The binder covers a patch of the target where a proline-rich loop meets two helical stretches, with nonpolar side chains lying among glutamates, arginines and a lysine. The target is a DUF2249 domain-containing protein from Colwelliaceae, possibly just one domain of it, and the binder is an 87-residue helical minibinder.

Target sequence: MQQVDLNVSELEPPEPMTKVLTALAQLQPWQYLKVFHRREPFPLYEKLAQAGWAYQCQRIKENQFNIYIYRQTDHDKFRQQLSQHLNQKYSDL

Starting binder: MALDFSGLSGPARRRLRRRLLPDGIRFMRDYQRAETSGGSPAAVRRRTLRRAARRLRIPVAEVDASADLRDFILDEQPLLWVEHQQQ

A model of the two together, with the target as the first chain:
Amino acid sequence: MQQVDLNVSELEPPEPMTKVLTALAQLQPWQYLKVFHRREPFPLYEKLAQAGWAYQCQRIKENQFNIYIYRQTDHDKFRQQLSQHLNQKYSDL
Amino acid sequence: MALDFSGLSGPARRRLRRRLLPDGIRFMRDYQRAETSGGSPAAVRRRTLRRAARRLRIPVAEVDASADLRDFILDEQPLLWVEHQQQ
Repeated sequence: MQQVDLNVSELEPPEPMTKVLTALAQLQPWQYLKVFHRREPFPLYEKLAQAGWAYQCQRIKENQFNIYIYRQTDHDKFRQQLSQHLNQKYSDL
Repeated sequence: MALDFSGLSGPARRRLRRRLLPDGIRFMRDYQRAETSGGSPAAVRRRTLRRAARRLRIPVAEVDASADLRDFILDEQPLLWVEHQQQ
């Protein structure tokens, strides 16, 4: 699967949420979204599930969150690819 | 204490979002109007924050001092507005 990056960390409301929703609407079937955000967007998570999306949030530090958003039907494929990325990272050390 | 707001449970957050629904509807309408007519998004955000502060019965200065509270008022409103429009 191909990763699409979206950085909304420095945007003012309502742009962070608007940009995420627009990016999801434009996402191709073979893509998933990685969002760089200054906070966790809890209201988005409820909407994602209702629209057939899943997410995984990584808190990097206090004001830095990486949020992966992928189609629920891609759950196993996404998890497999995330595991391969971690193995690739160790191989490059 | 500014950190108390960030510790709210899911049900408590949902209750606050419902109280702010009228402000969220107006925020998204005014924001879209400002974008299309060359208005001021900053002015729309400021007016929305003052209105929400009155509805929540908290001082405007407290909203001005808390980025988490401003983000809650402004960022969580778009989802409520979108749900309202998608009926």

All structures and binding effects here are computed, not measured. Each variant is made from, and compared with, the parent sequence, meaning the best design so far. Edited residues always belong to the binder.

The first variant has glycine in place of Leu74 and methionine in place of Glu83, both in helix 5, and it ranks worse. Leu74 rests on target Pro13, while Glu83 only grazes target Lys47. Glycine offers no side chain and tends to loosen helices, but the variant has no reliable pose in which to check this.

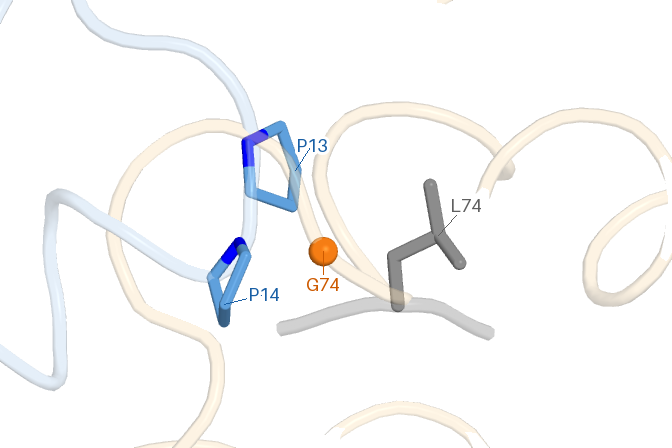
Glycine in place of Leu74, overlaid on the parent's pose near target Pro13 and Pro14, with the old side chain gray, the new orange and target residues blue. Here and below, any dashes link polar atoms that lie close in one sampled model; the text goes by what most predictions agree on, which may be fewer bonds.

With tryptophan in place of Phe27 and phenylalanine in place of Glu76, the predicted effect is negative. Phe27, in helix 2, lies against target Pro14, and Glu76 against target Pro43. The larger rings may not fit, though their placement is uncertain.

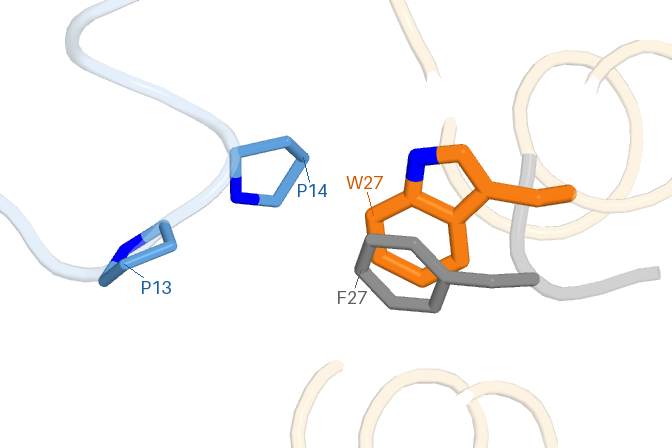
Tryptophan in place of Phe27, with target Pro13 and Pro14.

Leucine in place of Phe27, together with arginine in place of Leu74, is disfavored by the calculation. No dependable pose emerges. The edits remove a ring from target Pro14 and put a charge where leucine met target Pro13, and either could be costly.

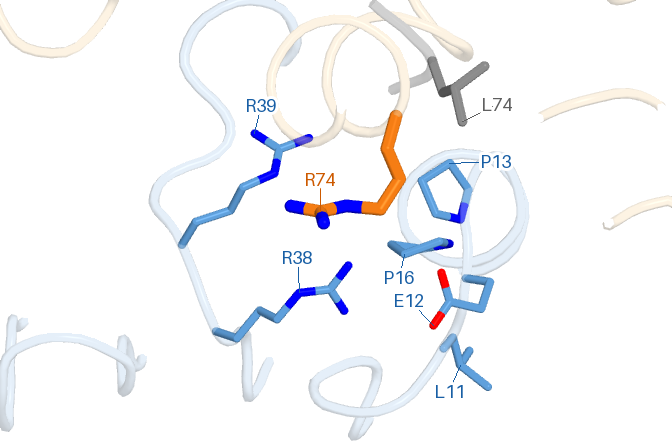
Arginine in place of Leu74, overlaid on the parent's pose near target Glu12, Pro13, Arg38 and Arg39.

Leucine in place of Phe27 also ranks worse when paired with tyrosine in place of Leu74. Again the pose is uncertain. The shared leucine is a suspect, but both variants also disturb the contact with target Pro13.

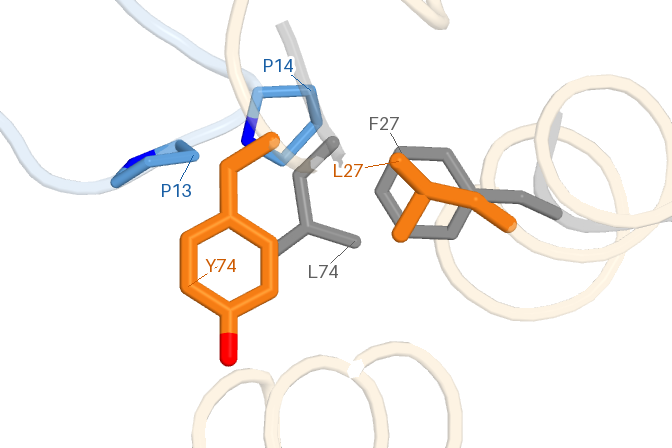
Tyrosine in place of Leu74 and leucine in place of Phe27, with target Pro13 and Pro14.

Phenylalanine in place of Pro78, in helix 5, is predicted to improve binding greatly. Proline touches target Pro14 and Met17; the new ring keeps both and reaches Thr18 and Leu21. It probably covers more nonpolar surface, and removing proline may also steady the helix. Binder Phe72 gains contact with target Pro43 as well. This variant becomes the parent sequence.

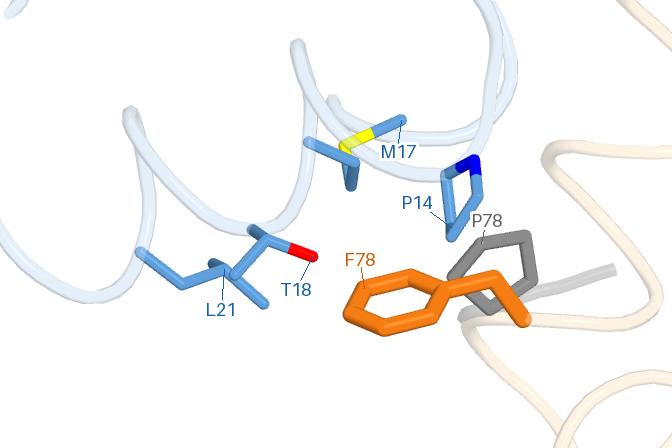
Phenylalanine in place of Pro78, with target Pro14, Met17, Thr18 and Leu21.

The calculation strongly disfavors leucine in place of Tyr31 combined with proline in place of Glu76. Tyr31 lies against target Pro14 and Glu15 and hydrogen-bonds to the latter, which leucine's side chain cannot do. Proline may distort helix 5 beside target Pro43. Without a trustworthy pose, both explanations are tentative.

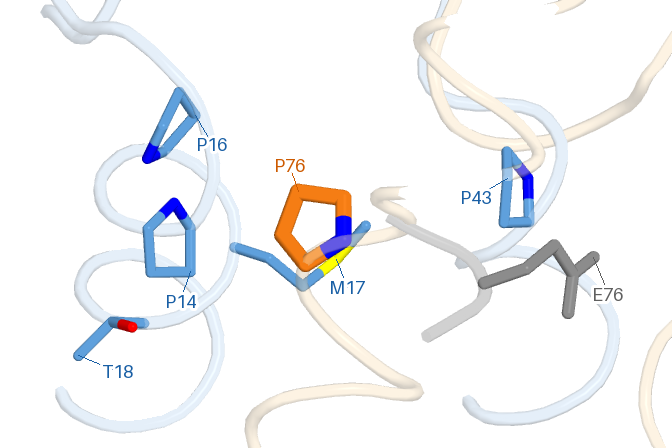
Proline in place of Glu76, overlaid on the parent's pose near target Pro14, Met17 and Pro43.

For glutamate in place of Ala67 and phenylalanine in place of Leu79, the predicted effect is positive. Alanine hardly reaches target Arg39, whereas glutamate forms salt bridges with Arg38 and Arg39, despite the target's like-charged Glu12 nearby. Phe79 keeps leucine's contacts with target Met17, Pro43 and Lys47 and adds Leu21 and Leu44. Charge pairing and fuller packing may both help, and both edits are carried forward.

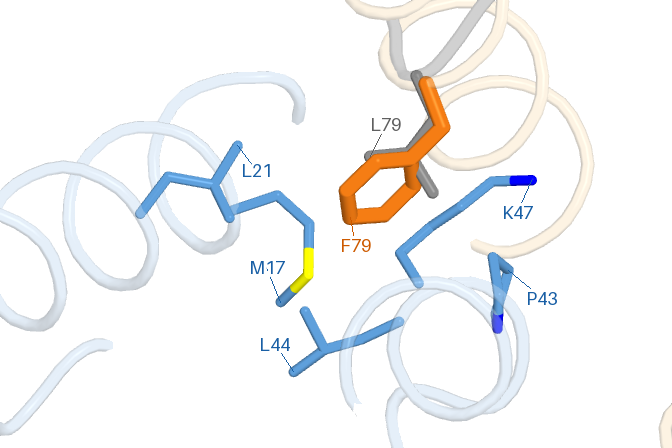
Phenylalanine in place of Leu79, with target Met17, Leu21, Pro43, Leu44 and Lys47.

A variant with serine in place of Arg13 and glutamate in place of Asp75 ranks far worse. Serine loses the salt bridge from helix 1 to target Glu46. The longer glutamate stays on target Met17 but trades Pro43 for Pro13 and a salt bridge with Arg39, a gain that seemingly cannot offset the losses.

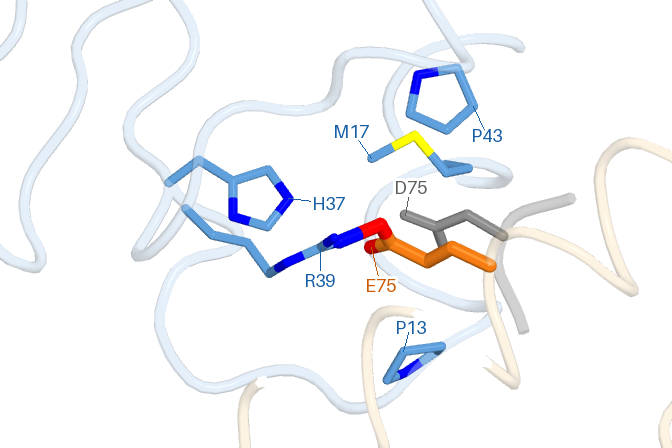
Glutamate in place of Asp75, with target Pro13, Met17, Arg39 and Pro43.

Tryptophan in place of Phe5, with glutamine in place of Arg45, is predicted to impair binding severely. Tryptophan gives its loop a contact with target Phe42 that this parent lacks. In helix 3, glutamine keeps arginine's hydrogen bond to the target's Pro13 backbone but no longer lies against Glu12. Losing a positive charge beside that acid may be the cost.

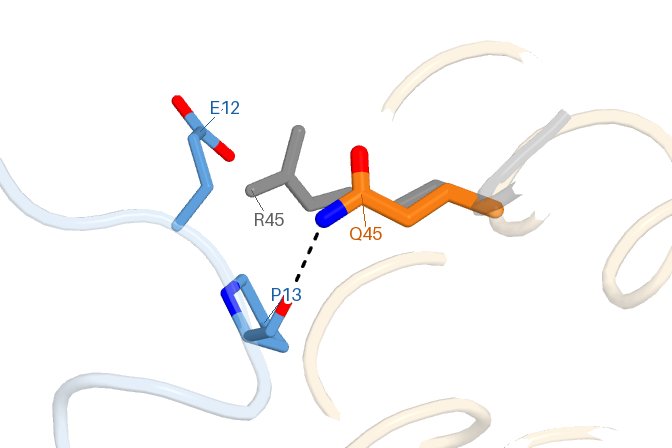
Glutamine in place of Arg45, with target Glu12 and Pro13.

Leucine in place of Met28 and arginine in place of Glu83 have a strongly negative predicted effect. Leucine still touches target Pro14, but the charge reversal removes the salt bridge that Glu83 now makes with target Lys47, a plausible cause. Binder Arg17 also takes over from Arg13 at target Glu46.

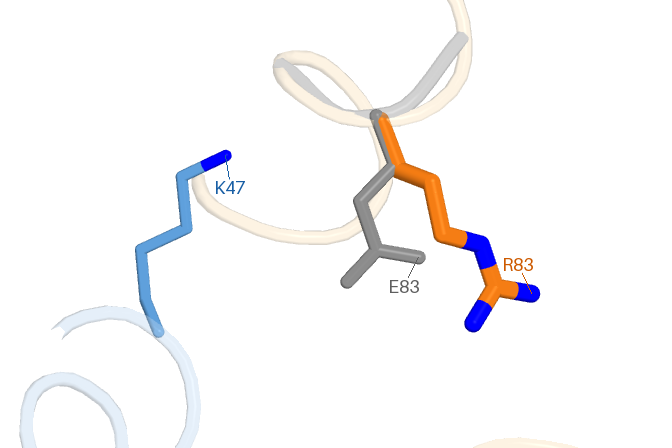
Arginine in place of Glu83, with target Lys47.

Arginine in place of Gly7, along with tyrosine in place of Phe72, is favored by the calculation. Neither residue at loop position 7 touches the target steadily, and both rings at 72 sit on target Pro43, so these contacts do not explain the gain. Both edits join the parent sequence.

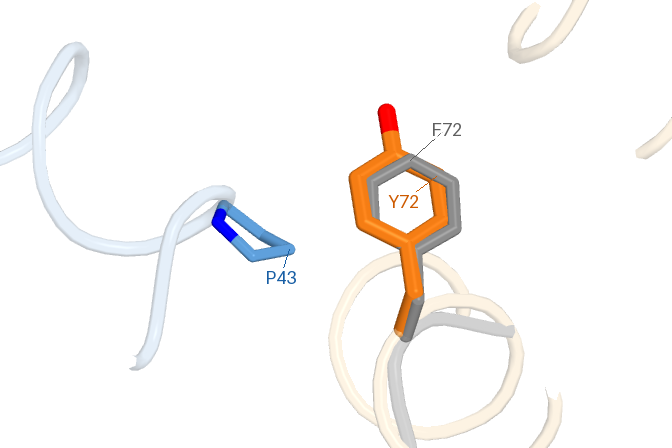
Tyrosine in place of Phe72, with target Pro43.

With alanine in place of Glu67 and threonine in place of Asp75, the variant ranks worse. Threonine preserves the contacts with target Met17 and Pro43, while alanine gives up the salt bridges to Arg38 and Arg39. Removing two acids near these arginines probably weakens the attraction.

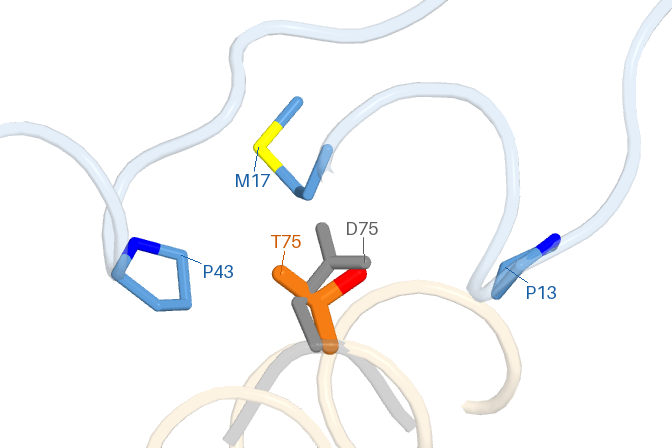
Threonine in place of Asp75, with target Pro13, Met17 and Pro43.

Isoleucine in place of Phe78 is predicted to impair binding greatly. Like the original proline, it touches target Pro14 and Met17 but misses Thr18 and Leu21. Binder Glu67 and Asp68 also lose salt bridges to target Arg39, while Asp75 gains one. This single edit suggests that the position needs the ring's reach as well as nonpolar character.

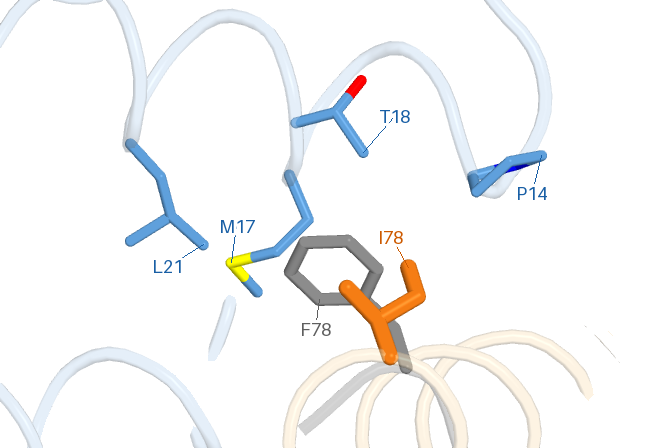
Isoleucine in place of Phe78, with target Pro14, Met17, Thr18 and Leu21.

Asparagine in place of Asp75, plus leucine in place of Phe79, is strongly disfavored by the calculation. The neutral asparagine keeps target Met17 but loses Pro43, and the smaller leucine no longer reaches target Lys47. Thinner packing along helix 5 may be responsible.

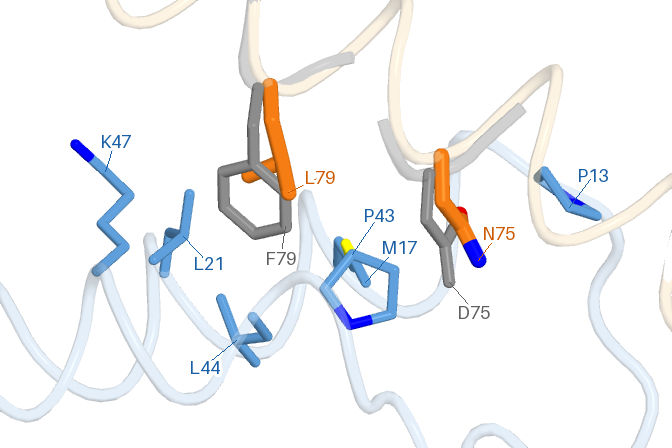
Leucine in place of Phe79 and asparagine in place of Asp75, with target Met17, Pro43, Leu44 and Lys47.

The predicted effect of tyrosine in place of Phe5 and arginine in place of Phe79 is strongly negative. Tyrosine loses the contact with target Phe42 that Phe5 makes in this parent. Arginine retains only target Pro43, giving up Met17, Leu44 and Lys47, and the binder shifts. A positive charge probably suits this largely nonpolar site beside a lysine poorly.

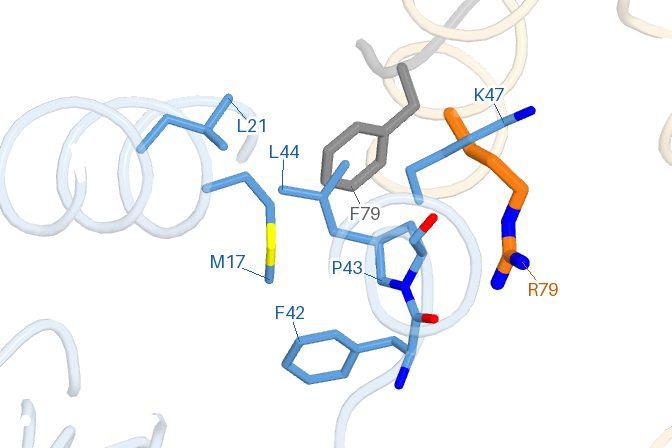
Arginine in place of Phe79, with target Met17, Phe42, Pro43, Leu44 and Lys47.

Glutamine in place of Tyr31, with leucine in place of Phe79, ranks far worse. Glutamine still touches target Pro14 but loses both packing and the hydrogen bond at Glu15. Leucine holds target Met17 and Pro43 but lets go of Leu44 and Lys47. Either lost ring could account for the drop.

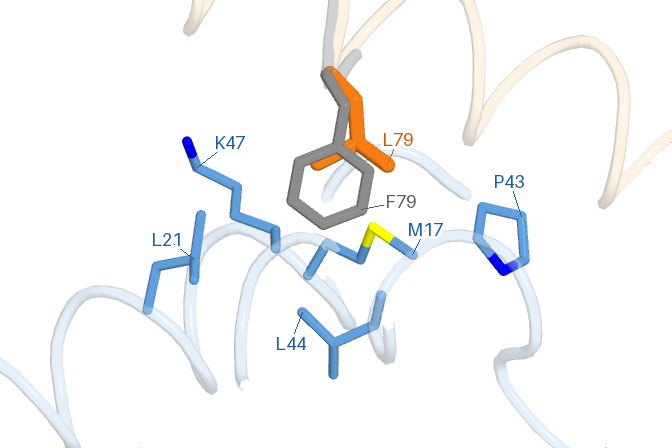
Leucine in place of Phe79, with target Met17, Leu21, Pro43, Leu44 and Lys47.

Proline in place of Arg45 and phenylalanine in place of Tyr72 are together predicted to impair binding severely. The variant cannot be placed with confidence. Phenylalanine met target Pro43 in earlier parents, so suspicion falls more on proline, which may bend helix 3 and cannot reproduce arginine's contacts with target Glu12 and Pro13.

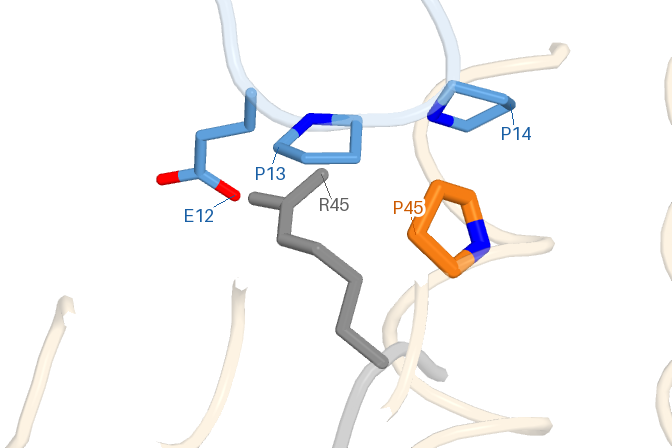
Proline in place of Arg45, with target Glu12, Pro13 and Pro14.

The best design overall carries the new residues Arg7, Glu67, Tyr72, Phe78 and Phe79. It ranks far better than the start, and its interface is predicted with confidence.

Final binder: MALDFSRLSGPARRRLRRRLLPDGIRFMRDYQRAETSGGSPAAVRRRTLRRAARRLRIPVAEVDASEDLRDYILDEQFFLWVEHQQQ

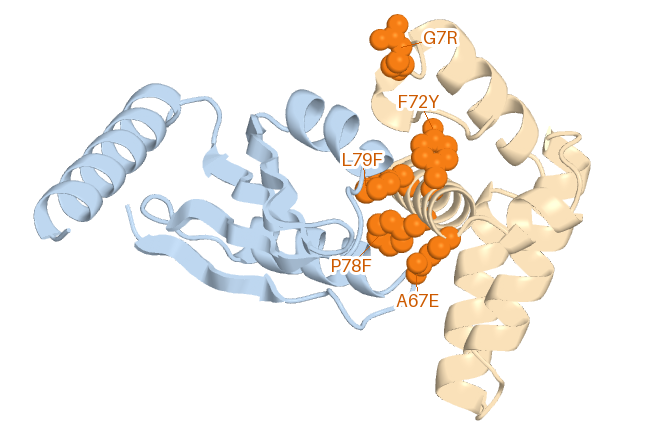
The whole final complex, with the target pale blue, the binder pale orange and side chains that differ from the start as orange spheres.

Against this target, the predictions favor large aromatic side chains on helix 5. The clearest case, isolated by single edits, is phenylalanine at binder position 78, spanning target Pro14, Met17, Thr18 and Leu21. Evidence elsewhere comes from paired edits and is less certain. It supports phenylalanine at 79 over target Met17, Pro43, Leu44 and Lys47, and keeping binder Phe27, Tyr31 and Leu74 around target Pro13 and Pro14, with Tyr31 hydrogen-bonded to Glu15.

Around this core, the predictions favor complementary charges: an acid at binder position 67 facing target Arg38 and Arg39, aspartate at 75, an acid at 83 facing target Lys47, and arginines at 13 and 45 beside target Glu46 and Glu12. They argue against shrinking the aromatic side chains, placing positive charge near target Lys47, and introducing proline into the contacting helices.